# Shaping a nanobody for an SGNH hydrolase-type esterase

How can a binder cover greasy side chains when acids lie all around them? This site, on an SGNH hydrolase-type esterase domain-containing protein from Bacillota, mixes the two across loops and helices. Burying hydrocarbon is generally favorable, but stripping water from a charge is costly unless a partner compensates.

Target sequence: MKNVMIFGDSNTWGWDPSNDLVEVIKRWPDEVRWAGILQTELGDDFKVIPEGLNGRTTVWDDPIEEYRCGKDQIIPLLDTHAPLDLVIIMIGTNDLKCRYTVTAQDIANGASIVLDKTLAQVGAFGPNGPKVLLIAPPPLGPIEDGIFKFMFEGNREKSVQMAKFYQGVAESRGVPFFDASTVAKVSDIDGLHLGVDGHAALGKAVAAEVKKILG

Starting nanobody: QVQLVESGGGLVQPGGSLRLSCAASGFTFDDYIMGWFRQDPGKEREFVAALRGSGKSTAYADSVKGRFTISRDNAKNTLYLQMNNPKPEDTAVYYCARPKGFFYSASRRAPLYWGQGTQVTVSS

Predicted starting complex, target first:
Amino acid sequence: MKNVMIFGDSNTWGWDPSNDLVEVIKRWPDEVRWAGILQTELGDDFKVIPEGLNGRTTVWDDPIEEYRCGKDQIIPLLDTHAPLDLVIIMIGTNDLKCRYTVTAQDIANGASIVLDKTLAQVGAFGPNGPKVLLIAPPPLGPIEDGIFKFMFEGNREKSVQMAKFYQGVAESRGVPFFDASTVAKVSDIDGLHLGVDGHAALGKAVAAEVKKILG
Amino acid sequence: QVQLVESGGGLVQPGGSLRLSCAASGFTFDDYIMGWFRQDPGKEREFVAALRGSGKSTAYADSVKGRFTISRDNAKNTLYLQMNNPKPEDTAVYYCARPKGFFYSASRRAPLYWGQGTQVTVSS
Repeated sequence: MKNVMIFGDSNTWGWDPSNDLVEVIKRWPDEVRWAGILQTELGDDFKVIPEGLNGRTTVWDDPIEEYRCGKDQIIPLLDTHAPLDLVIIMIGTNDLKCRYTVTAQDIANGASIVLDKTLAQVGAFGPNGPKVLLIAPPPLGPIEDGIFKFMFEGNREKSVQMAKFYQGVAESRGVPFFDASTVAKVSDIDGLHLGVDGHAALGKAVAAEVKKILG
Repeated sequence: QVQLVESGGGLVQPGGSLRLSCAASGFTFDDYIMGWFRQDPGKEREFVAALRGSGKSTAYADSVKGRFTISRDNAKNTLYLQMNNPKPEDTAVYYCARPKGFFYSASRRAPLYWGQGTQVTVSS
């Protein structure tokens, strides 16, 4: 049994893009979410442990929603789910919120802090030591209206730039890298969250990456 | 000052069609995602369809996909729901809705403005 934890945000949690116009927040069913697709693709020799949190940032305290800072949460989660064979990190989209006022390079540096903390937590891993896959999240689509219109205003181009900096972070630490934009787009509905097709494509592609890393 | 007024409801036979309209006023119509909800007596409102301000992006409840079409005419400040091949289970009061604001917290619901509703009855 290989234990794989996914440290993610609302796209891992399974936020439904149609939530812009609901009274009660909807969440994709487990089998639709990319973490659930990953579990299905890997089969019973793997246990996928999804740790998605709506609004999770790399390193930024959210003064409005609170408790969103990924660097403060990664170590407790690693220890809770120990022993792990692989940690997949896909966060940084929420760092694009206008209230943080950071560059794509700042976001990638934030991801590097979470990555470095994960690699340093050697006791959370099995005898083969820490293994991490860093995923650059899919960039923003157009966010034309709805509750996220001004929250991410003007930051679509910045979101496209993130992948090159994430790749540099992964290369400098000698960890595998995957660019989610090569297989998945966010839904046109809110320009922010994955729809059914994006979840399926991401889960299947990451399953191939996990098999390369863990054999 | 935000007003949403539905019209076009009525009695329709299974397999027929009906078009609902929602006249909007008191805001810049093009700036807002708009939607249709419906409600049976004694039940919570359920989502039917949503359409972004550009008219390009839609979402539908699974129960109406392929049968209902949401559209808008931004020049007339009007939202539409084309109901093709209605079924008896589509009988409900239909409401037009708009978000009250642009702000959201993950811990909070997104409050909506509602119209007064229009009754659709699909004969059995």

The structures here are computed, not measured, so every effect on binding is a prediction. Numbering runs sequentially along each chain, with no antibody scheme. All changes are in the binder, and each mutant is made from and compared with the baseline, the best design so far.

## 1. What do S57→G, Y104→G and S105→M do together?

S57 in CDR2 hydrogen-bonds to the backbone of target D188. In CDR3, Y104 lies against target W15, I25, I147 and F148, and S105 grazes target E65.

Predicted affinity is about level, and the baseline stays. The binder repositions, with no lasting contact from any new residue. The contacts do not explain why losing the ring is tolerated.

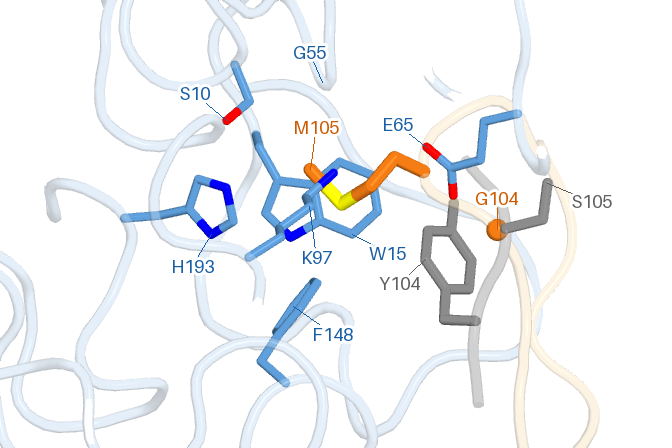
Y104→G and S105→M near target W15, E65 and F148, with old side chains gray, new ones orange and target residues blue. Only one of the repeated predictions is pictured each time, with dashes for its possible hydrogen bonds; the text follows the consensus of the predictions, so the two can differ.

## 2. How does the binder fare with S54→D, R98→P, F103→Y and Y104→W?

S54 in CDR2 hydrogen-bonds to target E144. In CDR3, R98 brushes target L21, F103 brushes target I147, and Y104 meets the hydrophobic patch around target W15.

The mutant ranks lower and is dropped. No reliable complex emerges. Aspartate may repel target E144, but no change is tested alone.

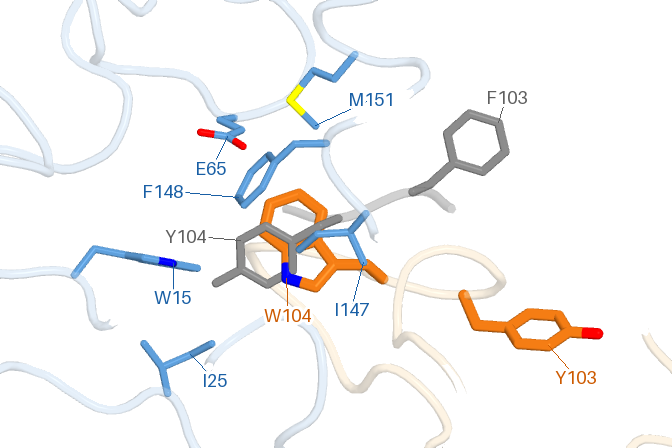
Y104→W and F103→Y beside target W15, I147 and F148.

## 3. What comes of I33→K?

I33 in CDR1 rests against target L21, and its backbone hydrogen-bonds to target D145.

The change is expected to reduce affinity. The binder's placement becomes uncertain; despite nearby acids, a long, charged side chain may fit poorly beside the leucine.

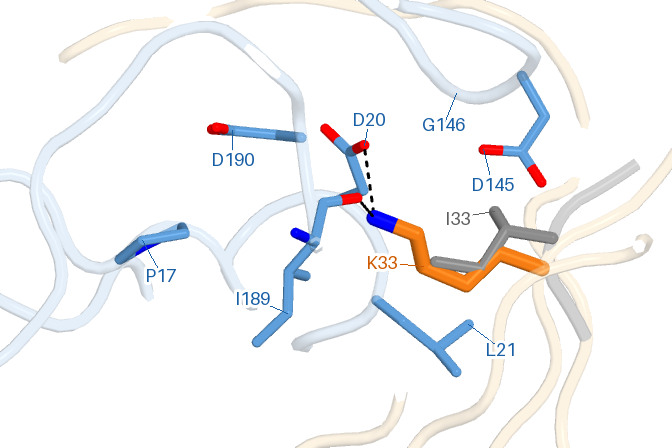
I33→K among target D20, L21 and D145.

## 4. What is the effect of L112→F?

L112 in CDR3 sits against target L21 and E23.

This is a predicted loss, with no dependable binding arrangement. Phenylalanine keeps the hydrophobic character, so its larger, flatter shape is a plausible cause.

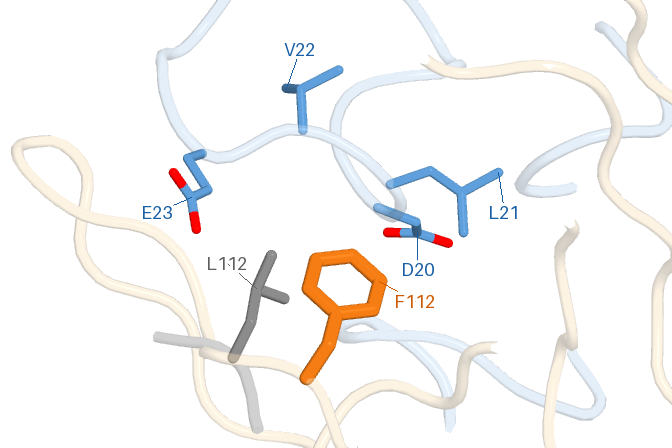
L112→F next to target L21, V22 and E23.

## 5. What happens with R52→S?

R52 in CDR2 forms salt bridges with target D20 and D145 and hydrogen-bonds to the backbones of target D145 and I189.

The mutant ranks lower, and the starting design remains the baseline. The complex cannot be modelled with confidence. Serine is probably too short to replace either arginine's bonds or the surface it covers.

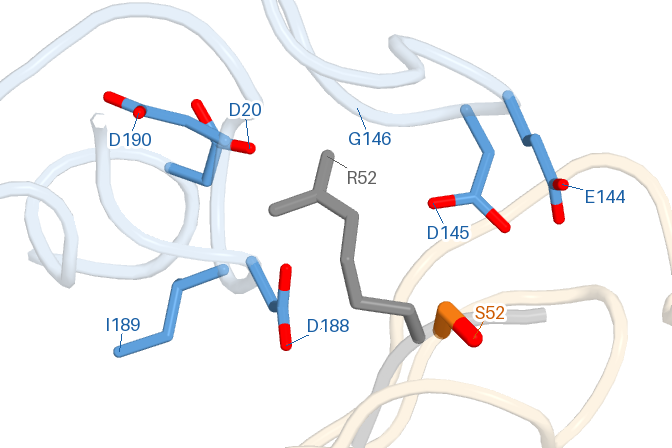
R52→S with target D20, D145 and I189.

## 6. How do D30→I, I33→S, R52→Y and P111→R combine?

D30 in CDR1 and P111 in CDR3 have no lasting hold on the target. I33 touches target L21, while R52 bridges target D20 and D145.

The predicted gain is large, and all four changes enter the baseline. The binder settles differently: Y52 covers target S18, D20, L21 and I189 and hydrogen-bonds to the S18 backbone. I30 and S33 touch only lightly, and R111 stays free. Binder D31 gains a backbone hydrogen bond with target G146 and reaches target K149 and F150. A small residue at 33 may make room for the ring at 52, though credit belongs to the group.

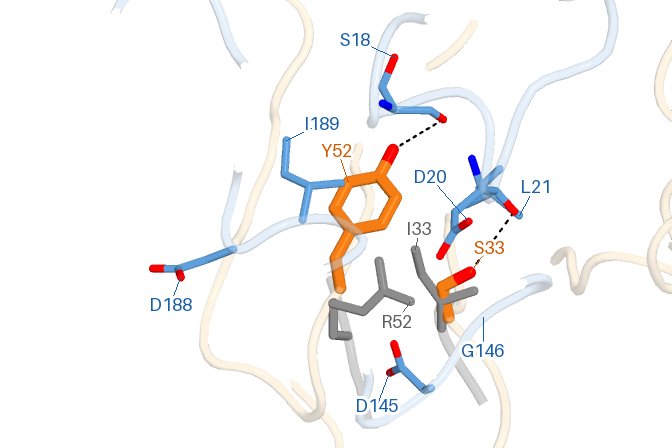
R52→Y and I33→S near target S18, D20, L21 and I189.

## 7. Where do A50→T, S54→H and A110→R lead?

In CDR2, A50 skims target L21 and the S54 backbone hydrogen-bonds to target D145. A110 in CDR3 touches target V22 and shares a backbone hydrogen bond with target E23.

The modelled interaction gets weaker, so the set is discarded. T50, H54 and R110 touch target L21, D145 and E23 respectively, but both hydrogen bonds disappear and binder Y52 leaves L21. Added bulk may disturb the close fit.

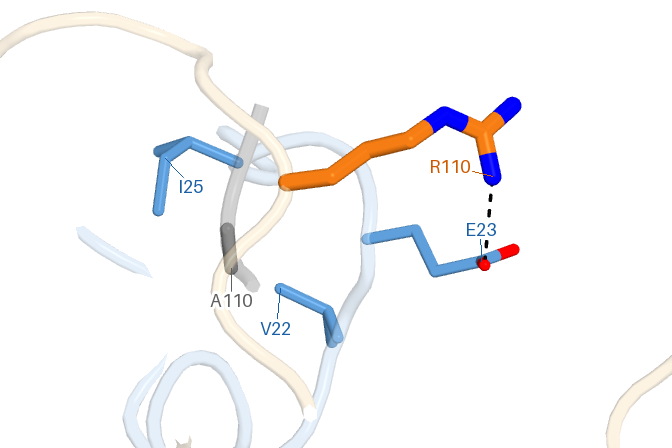
A110→R alongside target V22, E23 and I25.

## 8. What does G101→P do?

G101 in CDR3 only grazes target I147.

The change is expected to enhance affinity and is carried forward. P101 makes no persistent contact, so the interface offers no direct explanation. Proline may stiffen the loop in a useful shape.

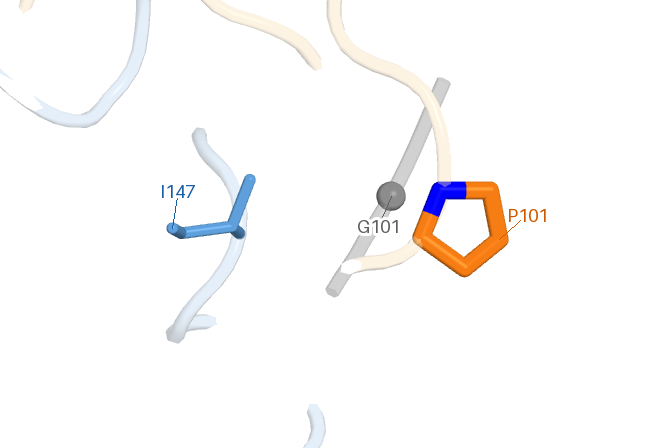
G101→P near target I147.

## 9. What follows from Y52→R?

Y52 spans target S18, D20, L21 and I189, with a hydrogen bond to the S18 backbone.

Restoring arginine is predicted to be very damaging. It recovers the salt bridges to target D20 and D145 but lacks tyrosine's contacts with S18 and L21. Binder K56 also leaves target E144, and binder S57 leaves target I189. In this setting, broad coverage by a ring seems worth more than charge pairing.

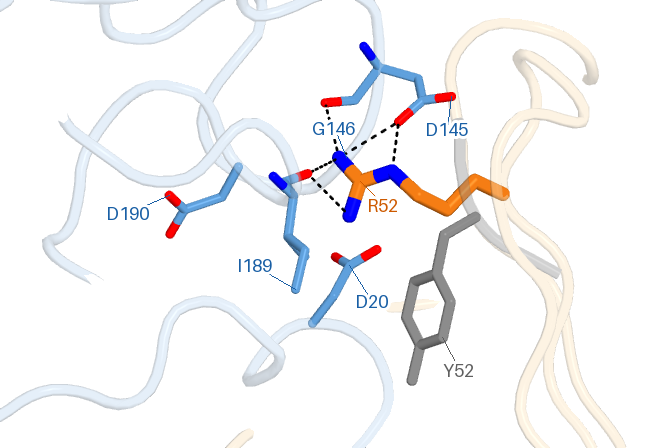
Y52→R near target D20, D145 and I189, with the old binder laid onto the new pose.

## 10. What results from G35→S, S57→G, F103→L and Y104→E?

G35 in CDR1 brushes target L21, and S57 rests on target I189. Y104 now lies against target E65, which F103 skims.

The mutant ranks far lower and is set aside, with no trustworthy complex to inspect. Glutamate at 104 could repel target E65, although the other changes may contribute.

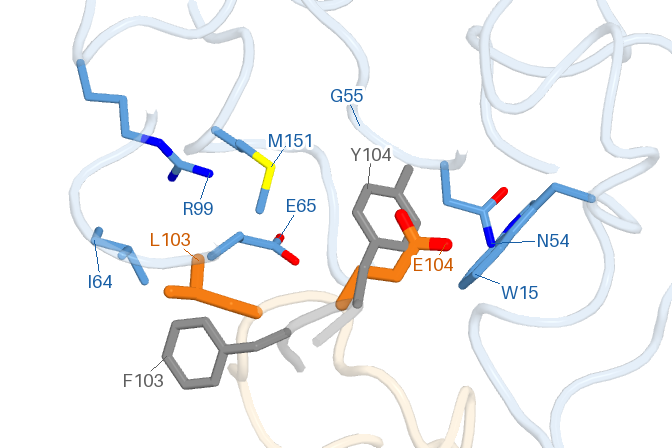
Y104→E and F103→L near target W15, E65 and M151, with the variant laid onto the earlier design's pose.

## 11. What difference does I30→H make?

I30 makes glancing contact with target E144, D145 and K149.

The swap is predicted to be tolerated, with no clear gain, so isoleucine stays. Histidine skims the same residues, suggesting a peripheral position with loose requirements.

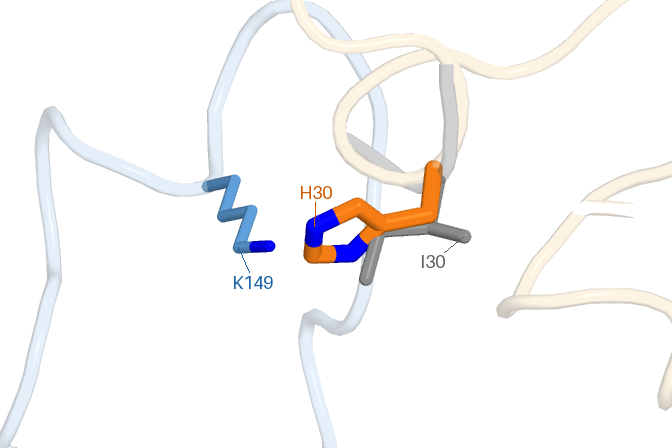
I30→H beside target K149.

## 12. How does S33→R play out?

S33 lightly touches target D20, L21, D145 and G146.

A large predicted loss rules it out. R33 forms salt bridges with target D20 and D145, but binder Y52 loses its hold on target S18 and L21. The long side chain apparently competes with tyrosine for space, at a cost the new bonds do not repay.

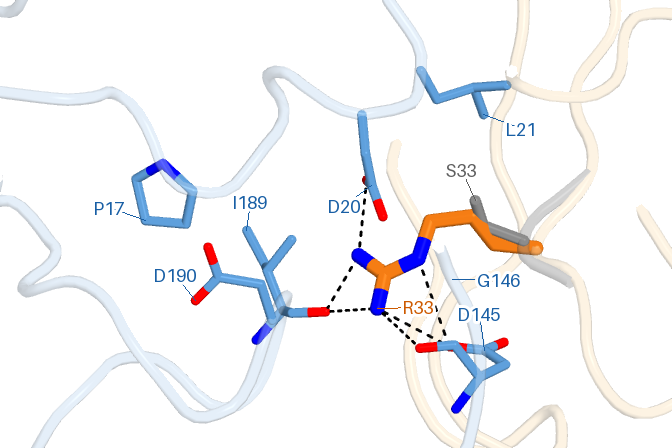
S33→R among target D20, L21, D145 and I189.

## 13. What do M34→L, T58→A and K100→D bring?

M34 in CDR1 grazes target L21, T58 in CDR2 has no regular partner, and K100 in CDR3 brushes target I147.

The combination is predicted to be advantageous and becomes the baseline. L34 still just reaches L21, while A58 and D100 make no lasting contact. Elsewhere, binder P101 and Y104 settle against target I147, and Y104 adds target M151. Binder S57 loosens from target I189, and binder A110 loses its backbone bond to target E23. The benefit may be indirect, through CDR3 seating, and cannot be assigned to one change.

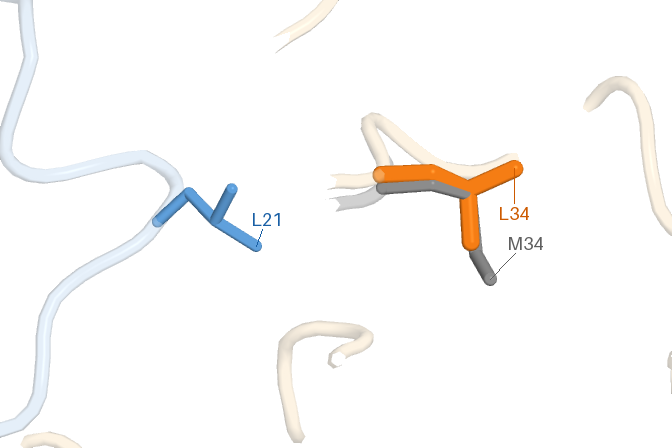
M34→L near target L21.

## 14. What is the outcome of S33→L?

In this baseline, S33 hydrogen-bonds to both the side chain and the backbone of target D20.

The modelled interaction gets much weaker, and serine stays. L33 presses against target D20, L21 and G146 without those bonds. Binder Y52 again leaves target S18 and L21, and binder P101 leaves target I147. As with arginine, crowding is the likely problem.

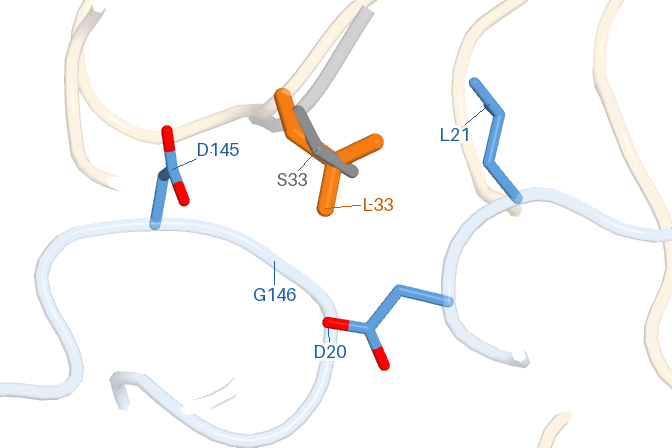
S33→L with target D20, L21, D145 and G146.

## 15. What happens on making Y32→N?

Y32 in CDR1 only skims target D145 and G146.

Affinity is expected to fall, so tyrosine is kept. N32 skims the same residues, yet binder S33 loses its bond to the target D20 side chain, binder P99 leaves target L21, and binder A106 loses its backbone bond to target N54. The ring may brace the binder's own loops.

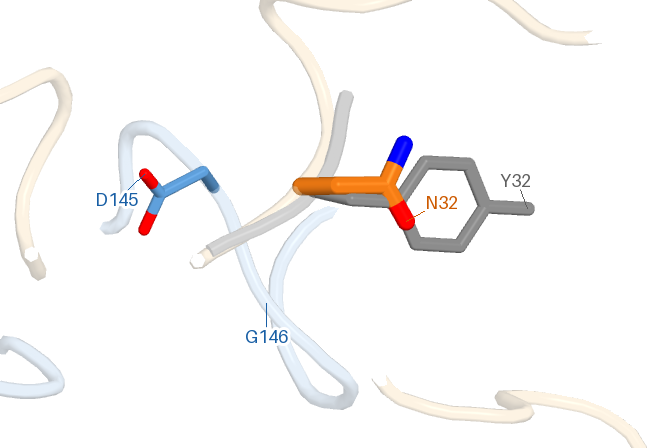
Y32→N beside target D145 and G146.

## 16. How do A106→K, R109→M and L112→K fare?

In CDR3, A106 nestles against target N54 and E65, bonding to them through its backbone. R109 brushes target I25, and L112 lies along target L21, V22 and E23.

The mutant ranks far lower and is not kept. No convincing complex forms in the model. Lysines may suit these close contacts poorly despite neighboring acids, but the effects are not separated.

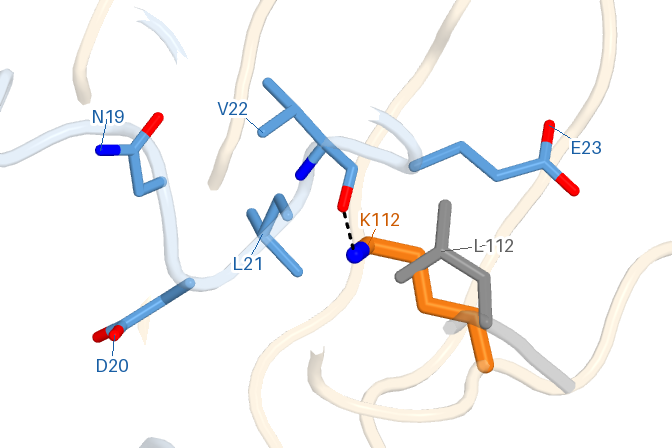
L112→K near target L21, V22 and E23.

## 17. What comes of G35→N, S57→D, A97→I and Y104→D?

G35 and CDR3's A97 graze target L21, and S57 skims target D188 and I189. Y104 covers target W15, I147, F148 and M151.

The set is predicted to be highly damaging and is dropped. The binder has no reliable placement. Possible causes include crowding near L21, an acid facing D188, and a charge against the hydrophobic patch.

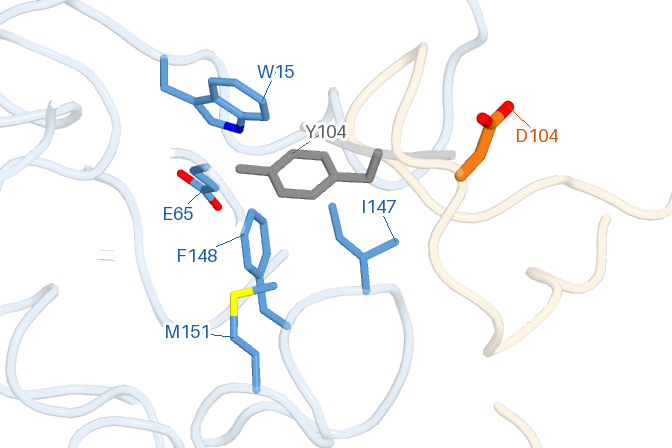
Y104→D with target W15, I147, F148 and M151.

## 18. What do G35→P, A97→S, R98→Q and P99→R do together?

G35, A97 and R98 lightly touch target L21, while P99 in CDR3 rests between target L21 and I147.

The predicted loss is large, and the baseline stands. The binder moves: P35 and framework F47 meet L21, R99 contacts target G146 and I147, and S97 and Q98 lose touch. Binder S33 no longer bonds to target D20, and binder Y52 leaves target S18. Repacking around L21 probably unseats this pair.

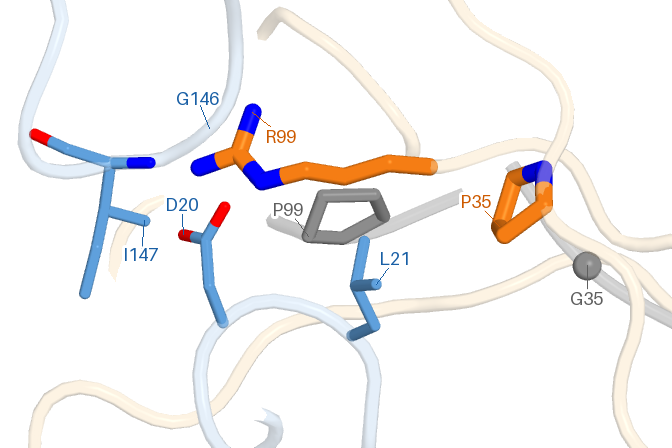
P99→R and G35→P near target D20, L21, G146 and I147.

## What does this target want from a binder?

The best design is mutant 13, which ranks far above the start and has a confidently predicted interface. It carries D30→I, I33→S, M34→L, R52→Y, T58→A, K100→D, G101→P and P111→R.

Final nanobody: QVQLVESGGGLVQPGGSLRLSCAASGFTFIDYSLGWFRQDPGKEREFVAALYGSGKSAAYADSVKGRFTISRDNAKNTLYLQMNNPKPEDTAVYYCARPDPFFYSASRRARLYWGQGTQVTVSS

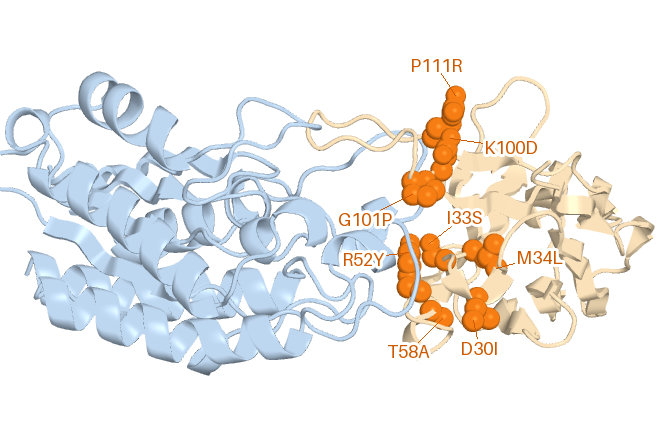
The final complex, with target pale blue, binder pale orange and side chains that differ from the start as orange spheres.

Around target D20 and L21, the predictions favor tyrosine at binder position 52 beside a small hydrogen-bonding serine at 33. They also favor leucine at 112, along target L21 to E23, and two possible loop supports, Y32 and P101.

Binder P99 and framework F37 help cover target L21. Binder Y104 covers target W15, I147, F148 and M151, though no mutant isolates its value. The binder's backbone supplies hydrogen bonds at 31, 53, 54 and 106, and binder D31, K56 and R72 form salt bridges with target K149, E144 and D145, respectively.

The predictions argue against bulk at 33, phenylalanine at 112, and arginines at 33 or 52 that buy salt bridges at the expense of tyrosine's contacts. Acids at 104 and replacements for G35 appear only in lower-ranking combinations, so they are suspect on weaker evidence. Despite the site's many acids, the models favor close fit and well-placed hydrogen bonds over added positive charge.